Biochemist: The target is a site-specific integrase from Actinomycetes, possibly just one domain of it.

Target sequence: MNDRSLVPVDASLDVSEAVFAQAARAPSTLRGYRSDWREFTTWCDLHGFSALPADDVAISRYISELAVAGAKVGTISRRLSSIKFAHKVRNQADPTQTARVLTVWEGVR

Starting antibody Fv, with heavy (HC) and light (LC) chains each numbered sequentially: VH: EVQLQQSGAELVKPGSSVKISCKTSGDTFTAVDMNWVKQSHGKSLEWIGNIDPEDGLARYNQKFKGKATLTVDKSSSTAYIQLNSLTSEDSAVYYCARARDTDDDDDGNAWAYWGQGTTLTVSS VL: DIVMTQSPASLSASVGDTVTITCRASEFIHGFVTWYQQKQGGSPQLLVYADDKLADAVPSRFSGSGSGTQFSLKINRLQPEDFGTYYCQHISIDGVAFGGGTKLEIK

Structural biologist: Every structure and binding outcome here is a computed prediction, not a measurement.

Biochemist: LC p.Ser92Arg would impair recognition of the target. True?

Structural biologist: True, predicted recognition is severely impaired. LC Ser92, in CDR-L3, only grazes target Leu30. With arginine there is no reliable pose to inspect, but a long, positive side chain may be hard to fit near target Lys88.

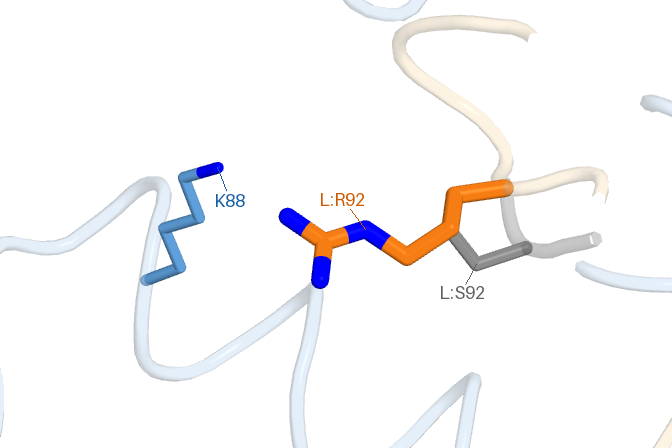
LC p.Ser92Arg near target Lys88, with the old side chain in gray, the new one in orange and target residues in blue. Here and below, any dashes link polar atoms that lie close in one sampled model; some don't hold up in repeat predictions, and the text doesn't count them.

Biochemist: Is binding lost with LC p.Glu27Met?

Structural biologist: No, it's preserved in the prediction. This CDR-L1 glutamate forms a salt bridge with target Lys84 but also sits near the like charge of target Asp94. Methionine gives up both and rests against target Gln97, while LC Asp94 picks up the bridge to Lys84. The trade looks even, and the baseline stays.

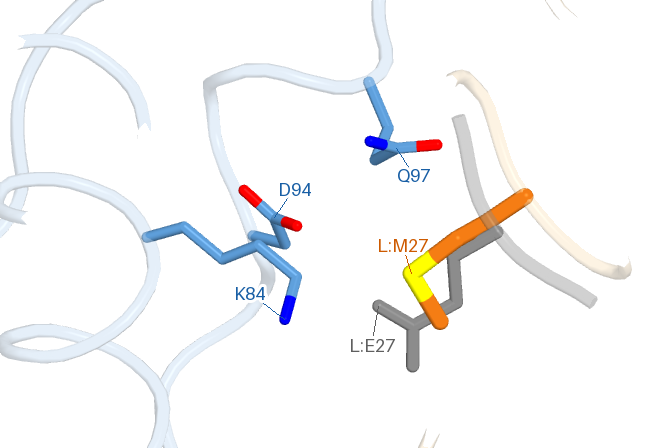
LC p.Glu27Met with target Lys84, Asp94 and Gln97.

Biochemist: Could HC p.Asp52Asn weaken the interaction with the target?

Structural biologist: Unlikely; predicted binding stays similar. In CDR-H2, Asp52 lies against target Pro27 and pairs with target Arg31. Neutral asparagine merely brushes target Ala26 and Pro27, and HC Asp33 loses hydrogen bonds to target Ser28 and Thr29. Those contacts seem dispensable, but there is no gain to keep.

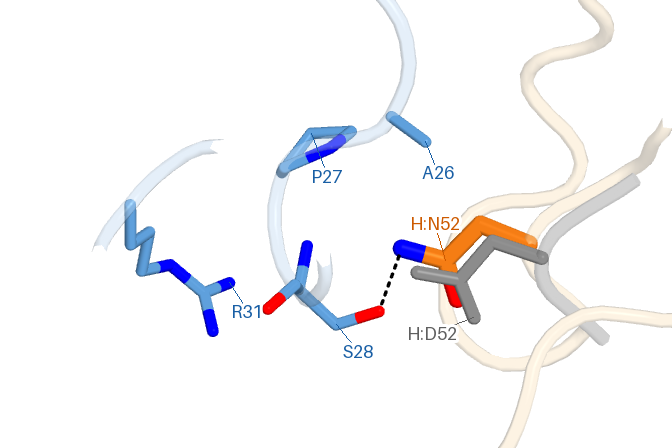
HC p.Asp52Asn with target Ala26, Pro27, Ser28 and Arg31.

Biochemist: Would the HC p.Asp104Tyr/LC p.Phe32His variant bind better or worse than the baseline?

Structural biologist: Worse, by prediction. HC Asp104, in CDR-H3, just reaches target Lys72, and LC Phe32 covers target Val73 and Gly74. The variant has no dependable pose. Removing an acid near a lysine could hurt, as could putting a more polar ring on a nonpolar patch, and I can't separate the two.

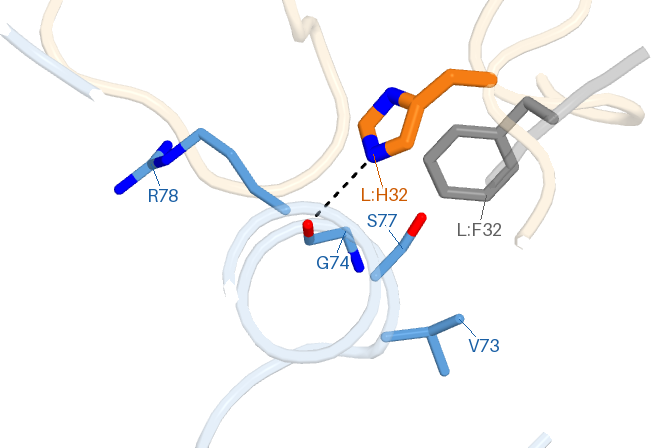
LC p.Phe32His with target Val73, Gly74, Ser77 and Arg78.

Biochemist: Does HC p.Asn50Thr make this binder stickier?

Structural biologist: No, it's modelled as about equally sticky. Asn50, in CDR-H2, leans on target Pro27, whereas threonine makes no lasting contact. HC Asp33 sheds hydrogen bonds to target Ser28 and Thr29, and HC Asp106 settles against target Lys72. The proline contact appears to matter little, and the baseline is unchanged.

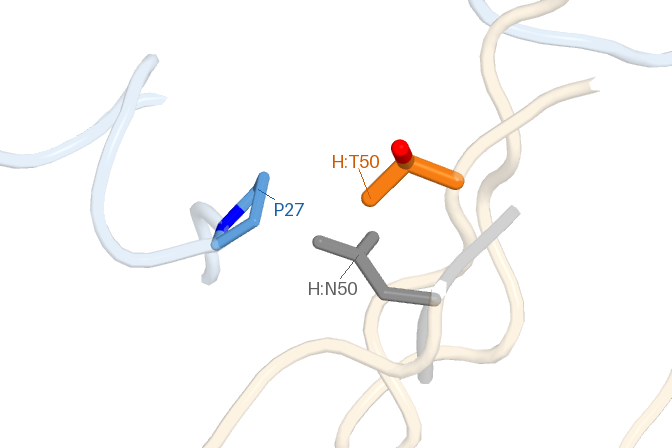
HC p.Asn50Thr with target Pro27.

Biochemist: Any binding benefit from LC p.His30Phe/p.Ser92Ala?

Structural biologist: Yes, a clear predicted benefit, and this becomes the baseline. LC His30 sits against target Leu80 and Thr96 and hydrogen-bonds to the threonine. Phenylalanine drops that polar link, keeps the packing and the backbone hydrogen bond to target Ser77, and also reaches target Leu102 and Trp105. LC Ala92 only skims target Thr29.

The pose shifts too: HC Asp105, HC Asp106 and LC Asp94 gain packing on target Thr75, Lys72 and Phe85 respectively, while HC Asp33 loses hydrogen bonds to target Ser28. A nonpolar ring plausibly suits the leucines and tryptophan, but the credit belongs to the pair of mutations.

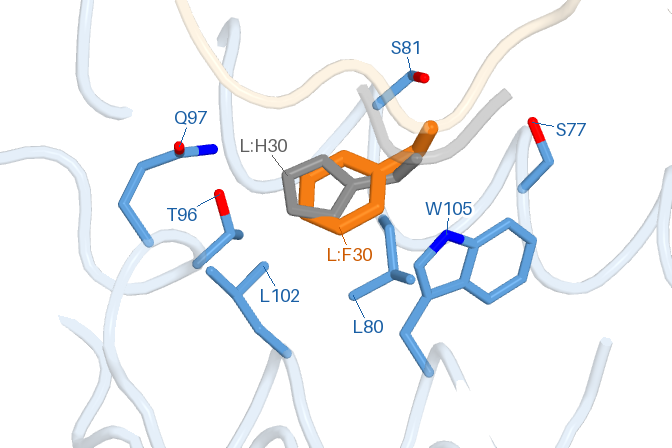
LC p.His30Phe with target Ser77, Leu80, Thr96, Leu102 and Trp105.

Biochemist: HC p.Asn109Gly/LC p.Phe30His would impair recognition. True?

Structural biologist: Not true; predicted recognition stays steady. Glycine removes the hydrogen bond from CDR-H3 Asn109 to target Ser28, though HC Asp33 regains one there. LC His30 loses target Leu102 but contacts target Leu80, Lys84 and Trp105 and hydrogen-bonds to Thr96. So histidine serves in this setting, which cautions against crediting the earlier gain to phenylalanine alone. The baseline keeps Asn109 and Phe30.

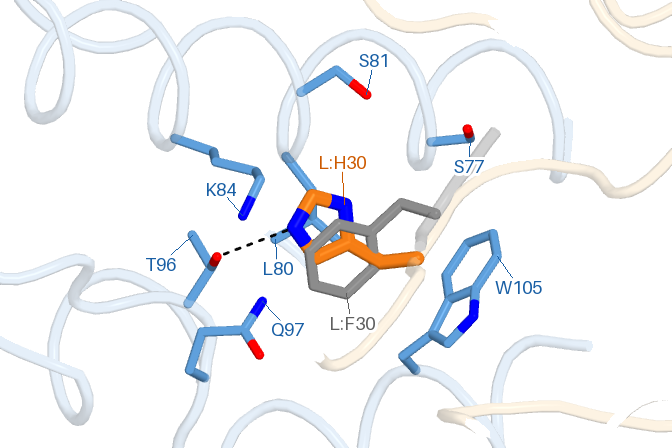
LC p.Phe30His with target Leu80, Lys84, Thr96 and Trp105.

Biochemist: Is binding lost with HC p.Asp33Tyr/LC p.Phe30Tyr?

Structural biologist: Yes, predicted binding declines sharply, and no trustworthy pose emerges. In the baseline, CDR-H1 Asp33 lightly touches target Arg25, and LC Phe30 nestles among target Leu80, Thr96, Leu102 and Trp105. A bulky ring might crowd the first site, or an added hydroxyl might fit poorly in the second. Either mutation could be responsible.

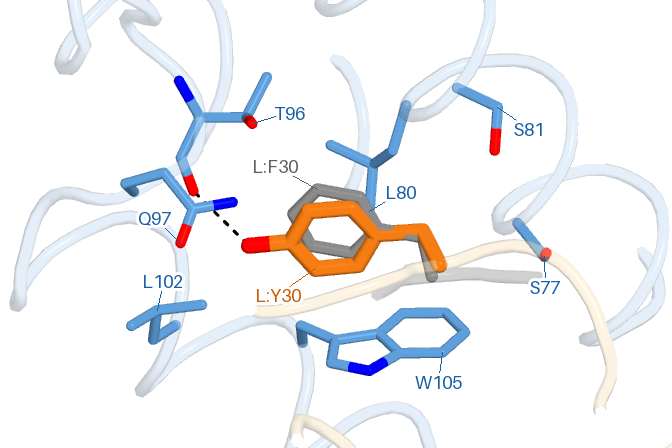
LC p.Phe30Tyr with target Leu80, Thr96, Leu102 and Trp105.

Biochemist: Could HC p.Asn109Ser/LC p.Ile29Leu weaken the interaction?

Structural biologist: Yes, the prediction is that it does. Serine loses the asparagine's hydrogen bond to target Ser28 and only grazes Thr29. LC residue 29 makes glancing contact with target Trp105 either way. The pose moves, costing HC Asp104 its salt bridge to target Lys72, and HC Asp105 and Asp106 their packing on target Thr75 and Lys72. The glycine variant also lacks the Asn109 hydrogen bond and holds up, so I suspect the loosened CDR-H3, without knowing which mutation causes it.

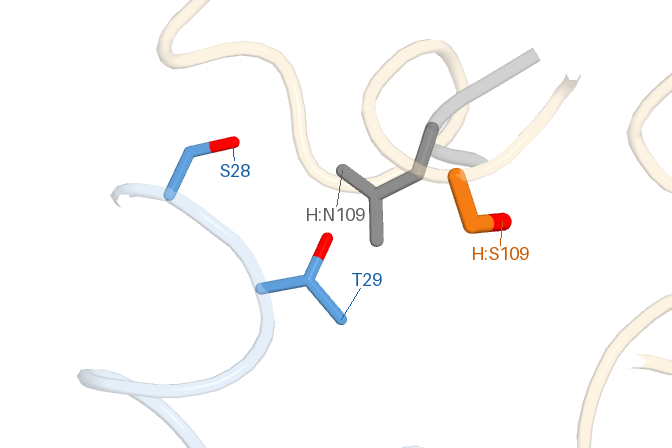
HC p.Asn109Ser with target Ser28 and Thr29.

Biochemist: Would HC p.Trp111Phe bind better or worse than the baseline?

Structural biologist: Neither; it's computed to be about the same. At this CDR-H3 position, neither ring makes a stable contact with the target, which probably explains the tolerance. HC Asp33 gains a hydrogen bond to the backbone of target Ser28, but the baseline stands.

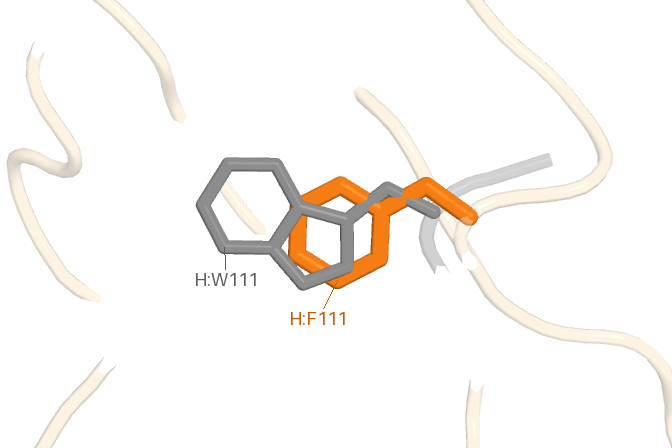
HC p.Trp111Phe, with no target residue close enough to be drawn.

Biochemist: Does LC p.Phe30Leu make the binder stickier?

Structural biologist: No, about equally sticky in the model, so phenylalanine stays. Leucine loses target Leu102 but retains Leu80, Thr96, Trp105 and the backbone bond to Ser77. In the shifted pose, the LC Ile29 backbone hydrogen-bonds to target Trp105, and LC Phe32 meets target Val73. This site seems to need bulk more than an aromatic ring.

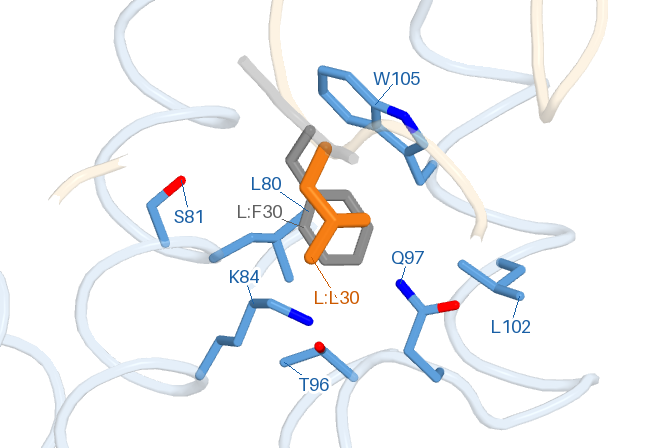
LC p.Phe30Leu with target Leu80, Thr96, Leu102 and Trp105.

Biochemist: Any binding benefit from LC p.Glu27Gln?

Structural biologist: No predicted benefit and no harm, so it isn't kept. The salt bridge to target Lys84 becomes a hydrogen bond, and the like-charge pairing with target Asp94 disappears. The pose adjusts, with LC Phe28 leaving target Trp105 and gaining Gln97. As with methionine, the lost attraction and the relieved repulsion may roughly cancel.

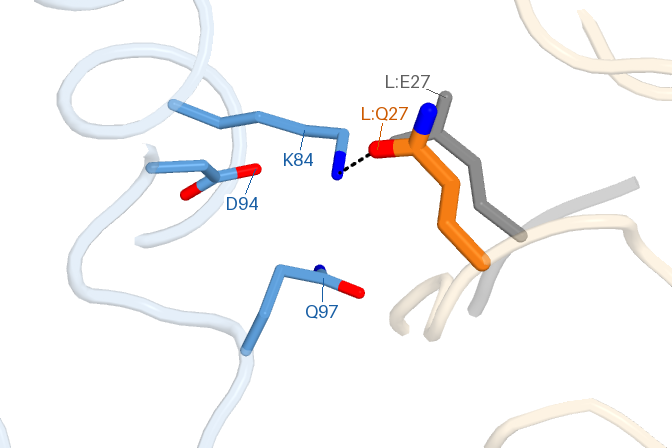
LC p.Glu27Gln with target Lys84, Asp94 and Gln97.

Biochemist: LC p.Gly31Glu would impair recognition. True?

Structural biologist: Not true; predicted recognition improves greatly, making this the new baseline. Gly31, in CDR-L1, offers only a backbone hydrogen bond to target Ser77. Glutamate instead lies against target Ser81 and hydrogen-bonds to it, and the pose shifts so that LC Phe32 packs against target Val73. My reading is that the side chain fills unused space along this helix and finds a polar partner there. It forms no salt bridge, so whether the charge itself matters remains open.

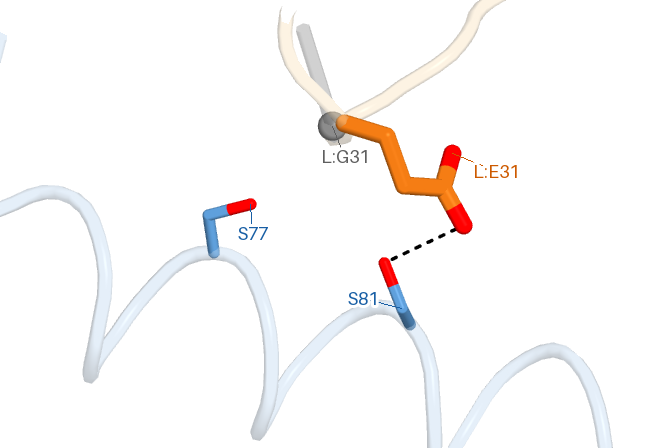
LC p.Gly31Glu with target Ser77 and Ser81.

Biochemist: Is binding lost with LC p.Phe28Asp?

Structural biologist: Yes, predicted binding falls steeply. This CDR-L1 phenylalanine rests on target Leu102 and Trp105. Aspartate still touches the leucine and gains a backbone hydrogen bond to target Gln97, but loses the tryptophan. LC Ile93 also comes off target Ser82, and HC Asp33 loses its bond to the backbone of target Thr29. A small, charged group is probably a poor cover for such a hydrophobic surface.

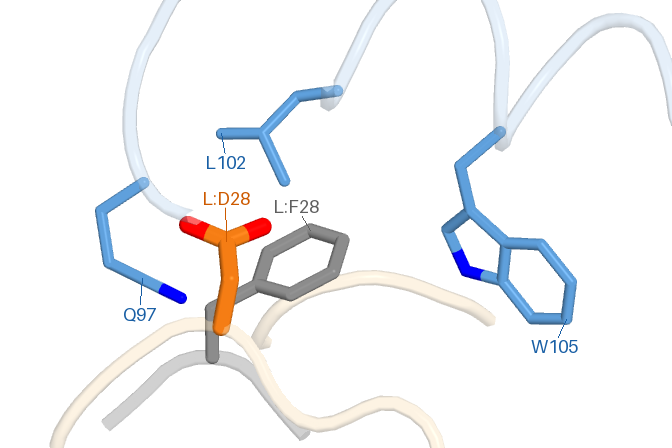
LC p.Phe28Asp with target Gln97, Leu102 and Trp105.

Biochemist: Could HC p.Thr30Leu/p.Arg59Lys weaken the interaction?

Structural biologist: Yes, it's expected to weaken it. HC Thr30, in CDR-H1, brushes target Arg31, while leucine has no consistent contact. HC Arg59, in CDR-H2, lies across target Ala26 and Pro27; lysine exchanges that for a hydrogen bond to the backbone of target Ala23. HC Asp33 and LC Ile93 also lose packing on target Ser28 and Ser82 respectively. Arginine's flat end may cover the loop better, though the threonine mutation could share the blame.

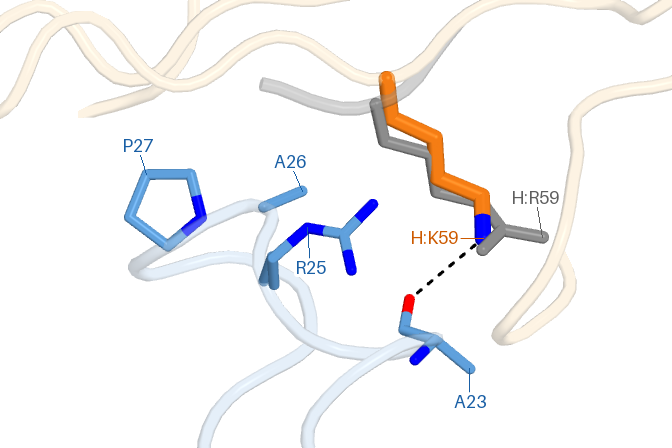
HC p.Arg59Lys with target Ala23, Arg25, Ala26 and Pro27.

Biochemist: Would HC p.Ala58Leu bind better or worse than the baseline?

Structural biologist: About the same, by prediction. Alanine at this CDR-H2 position has no persistent target contact, and leucine scarcely reaches target Leu30. The extra bulk apparently buries too little to matter, and alanine stays.

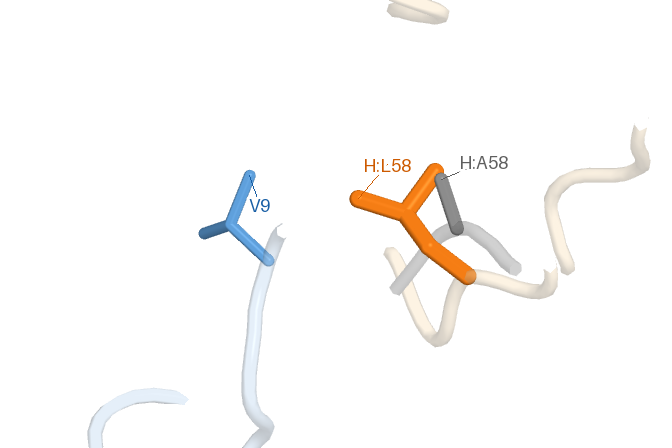
HC p.Ala58Leu near target Val9, with the old binder laid onto the new pose.

Biochemist: Does LC p.Phe30Thr make the binder stickier?

Structural biologist: No, it's predicted to be far less sticky. Threonine keeps target Leu80, Lys84 and the backbone bond to Ser77, and adds a hydrogen bond to Ser81, but it loses Thr96, Leu102 and Trp105. The pose shifts, and new backbone hydrogen bonds from LC Phe28 to target Lys84 and Gln97 don't make up the difference. Histidine and leucine both reach Thr96 and Trp105 in the tolerated variants, so threonine is probably too short.

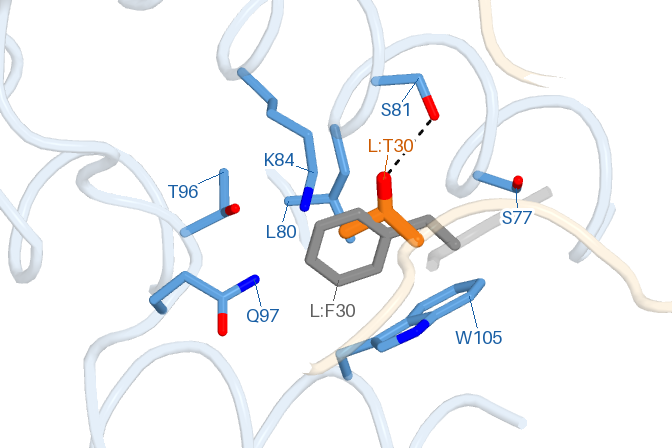
LC p.Phe30Thr with target Ser77, Leu80, Ser81, Lys84, Thr96 and Trp105.

Biochemist: Which design comes out best overall?

Structural biologist: The one carrying LC p.His30Phe/p.Gly31Glu/p.Ser92Ala, with the HC unchanged. It has a confidently modelled interface and is predicted to bind far better than the starting antibody.

Final sequence: VH: EVQLQQSGAELVKPGSSVKISCKTSGDTFTAVDMNWVKQSHGKSLEWIGNIDPEDGLARYNQKFKGKATLTVDKSSSTAYIQLNSLTSEDSAVYYCARARDTDDDDDGNAWAYWGQGTTLTVSS VL: DIVMTQSPASLSASVGDTVTITCRASEFIFEFVTWYQQKQGGSPQLLVYADDKLADAVPSRFSGSGSGTQFSLKINRLQPEDFGTYYCQHIAIDGVAFGGGTKLEIK

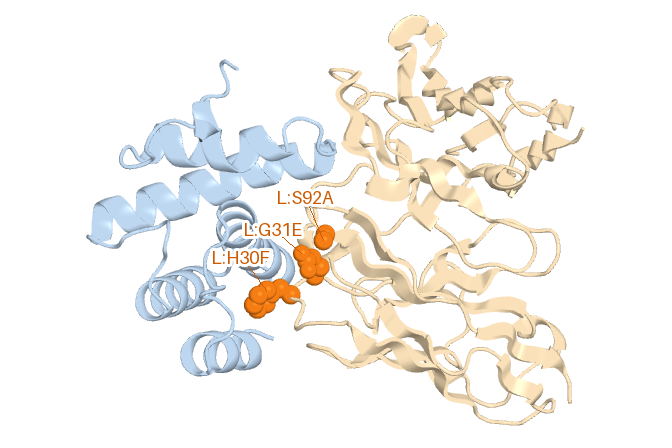
The whole final complex, with the target in pale blue, the binder in pale orange and side chains that differ from the start as orange spheres.

Biochemist: So what does this target want from a binder?

Structural biologist: The predictions chiefly favor a CDR-L1 that covers the hydrophobic patch around target Leu80, Leu102 and Trp105. That means a large nonpolar side chain such as phenylalanine at LC 28, and enough bulk at LC 30 to reach target Thr96 and Trp105, which phenylalanine, leucine and histidine can supply. Beside them, glutamate at LC 31, engaging target Ser81, gives the clearest gain from a single mutation.

Around that core, the best model has LC Phe32 on target Val73 and Gly74, LC Ile93 against target Leu30, Tyr33 and Phe85, and LC Asp94 paired with target Lys88. HC Asp104, Asp105 and Asp106 hold the target stretch from Lys72 to Thr75, while HC Asp33 and Arg59 meet the segment from Ala26 to Thr29. None of these is tested alone, so their individual importance is less certain. LC 27 and HC 50, 52, 58 and 111 tolerate the substitutions tried, without predicted gain.

The predictions favor keeping LC 92 small and avoiding arginine there, along with aspartate at LC 28 and threonine at LC 30. On the hydrophobic patch, new hydrogen bonds don't appear to repay lost packing.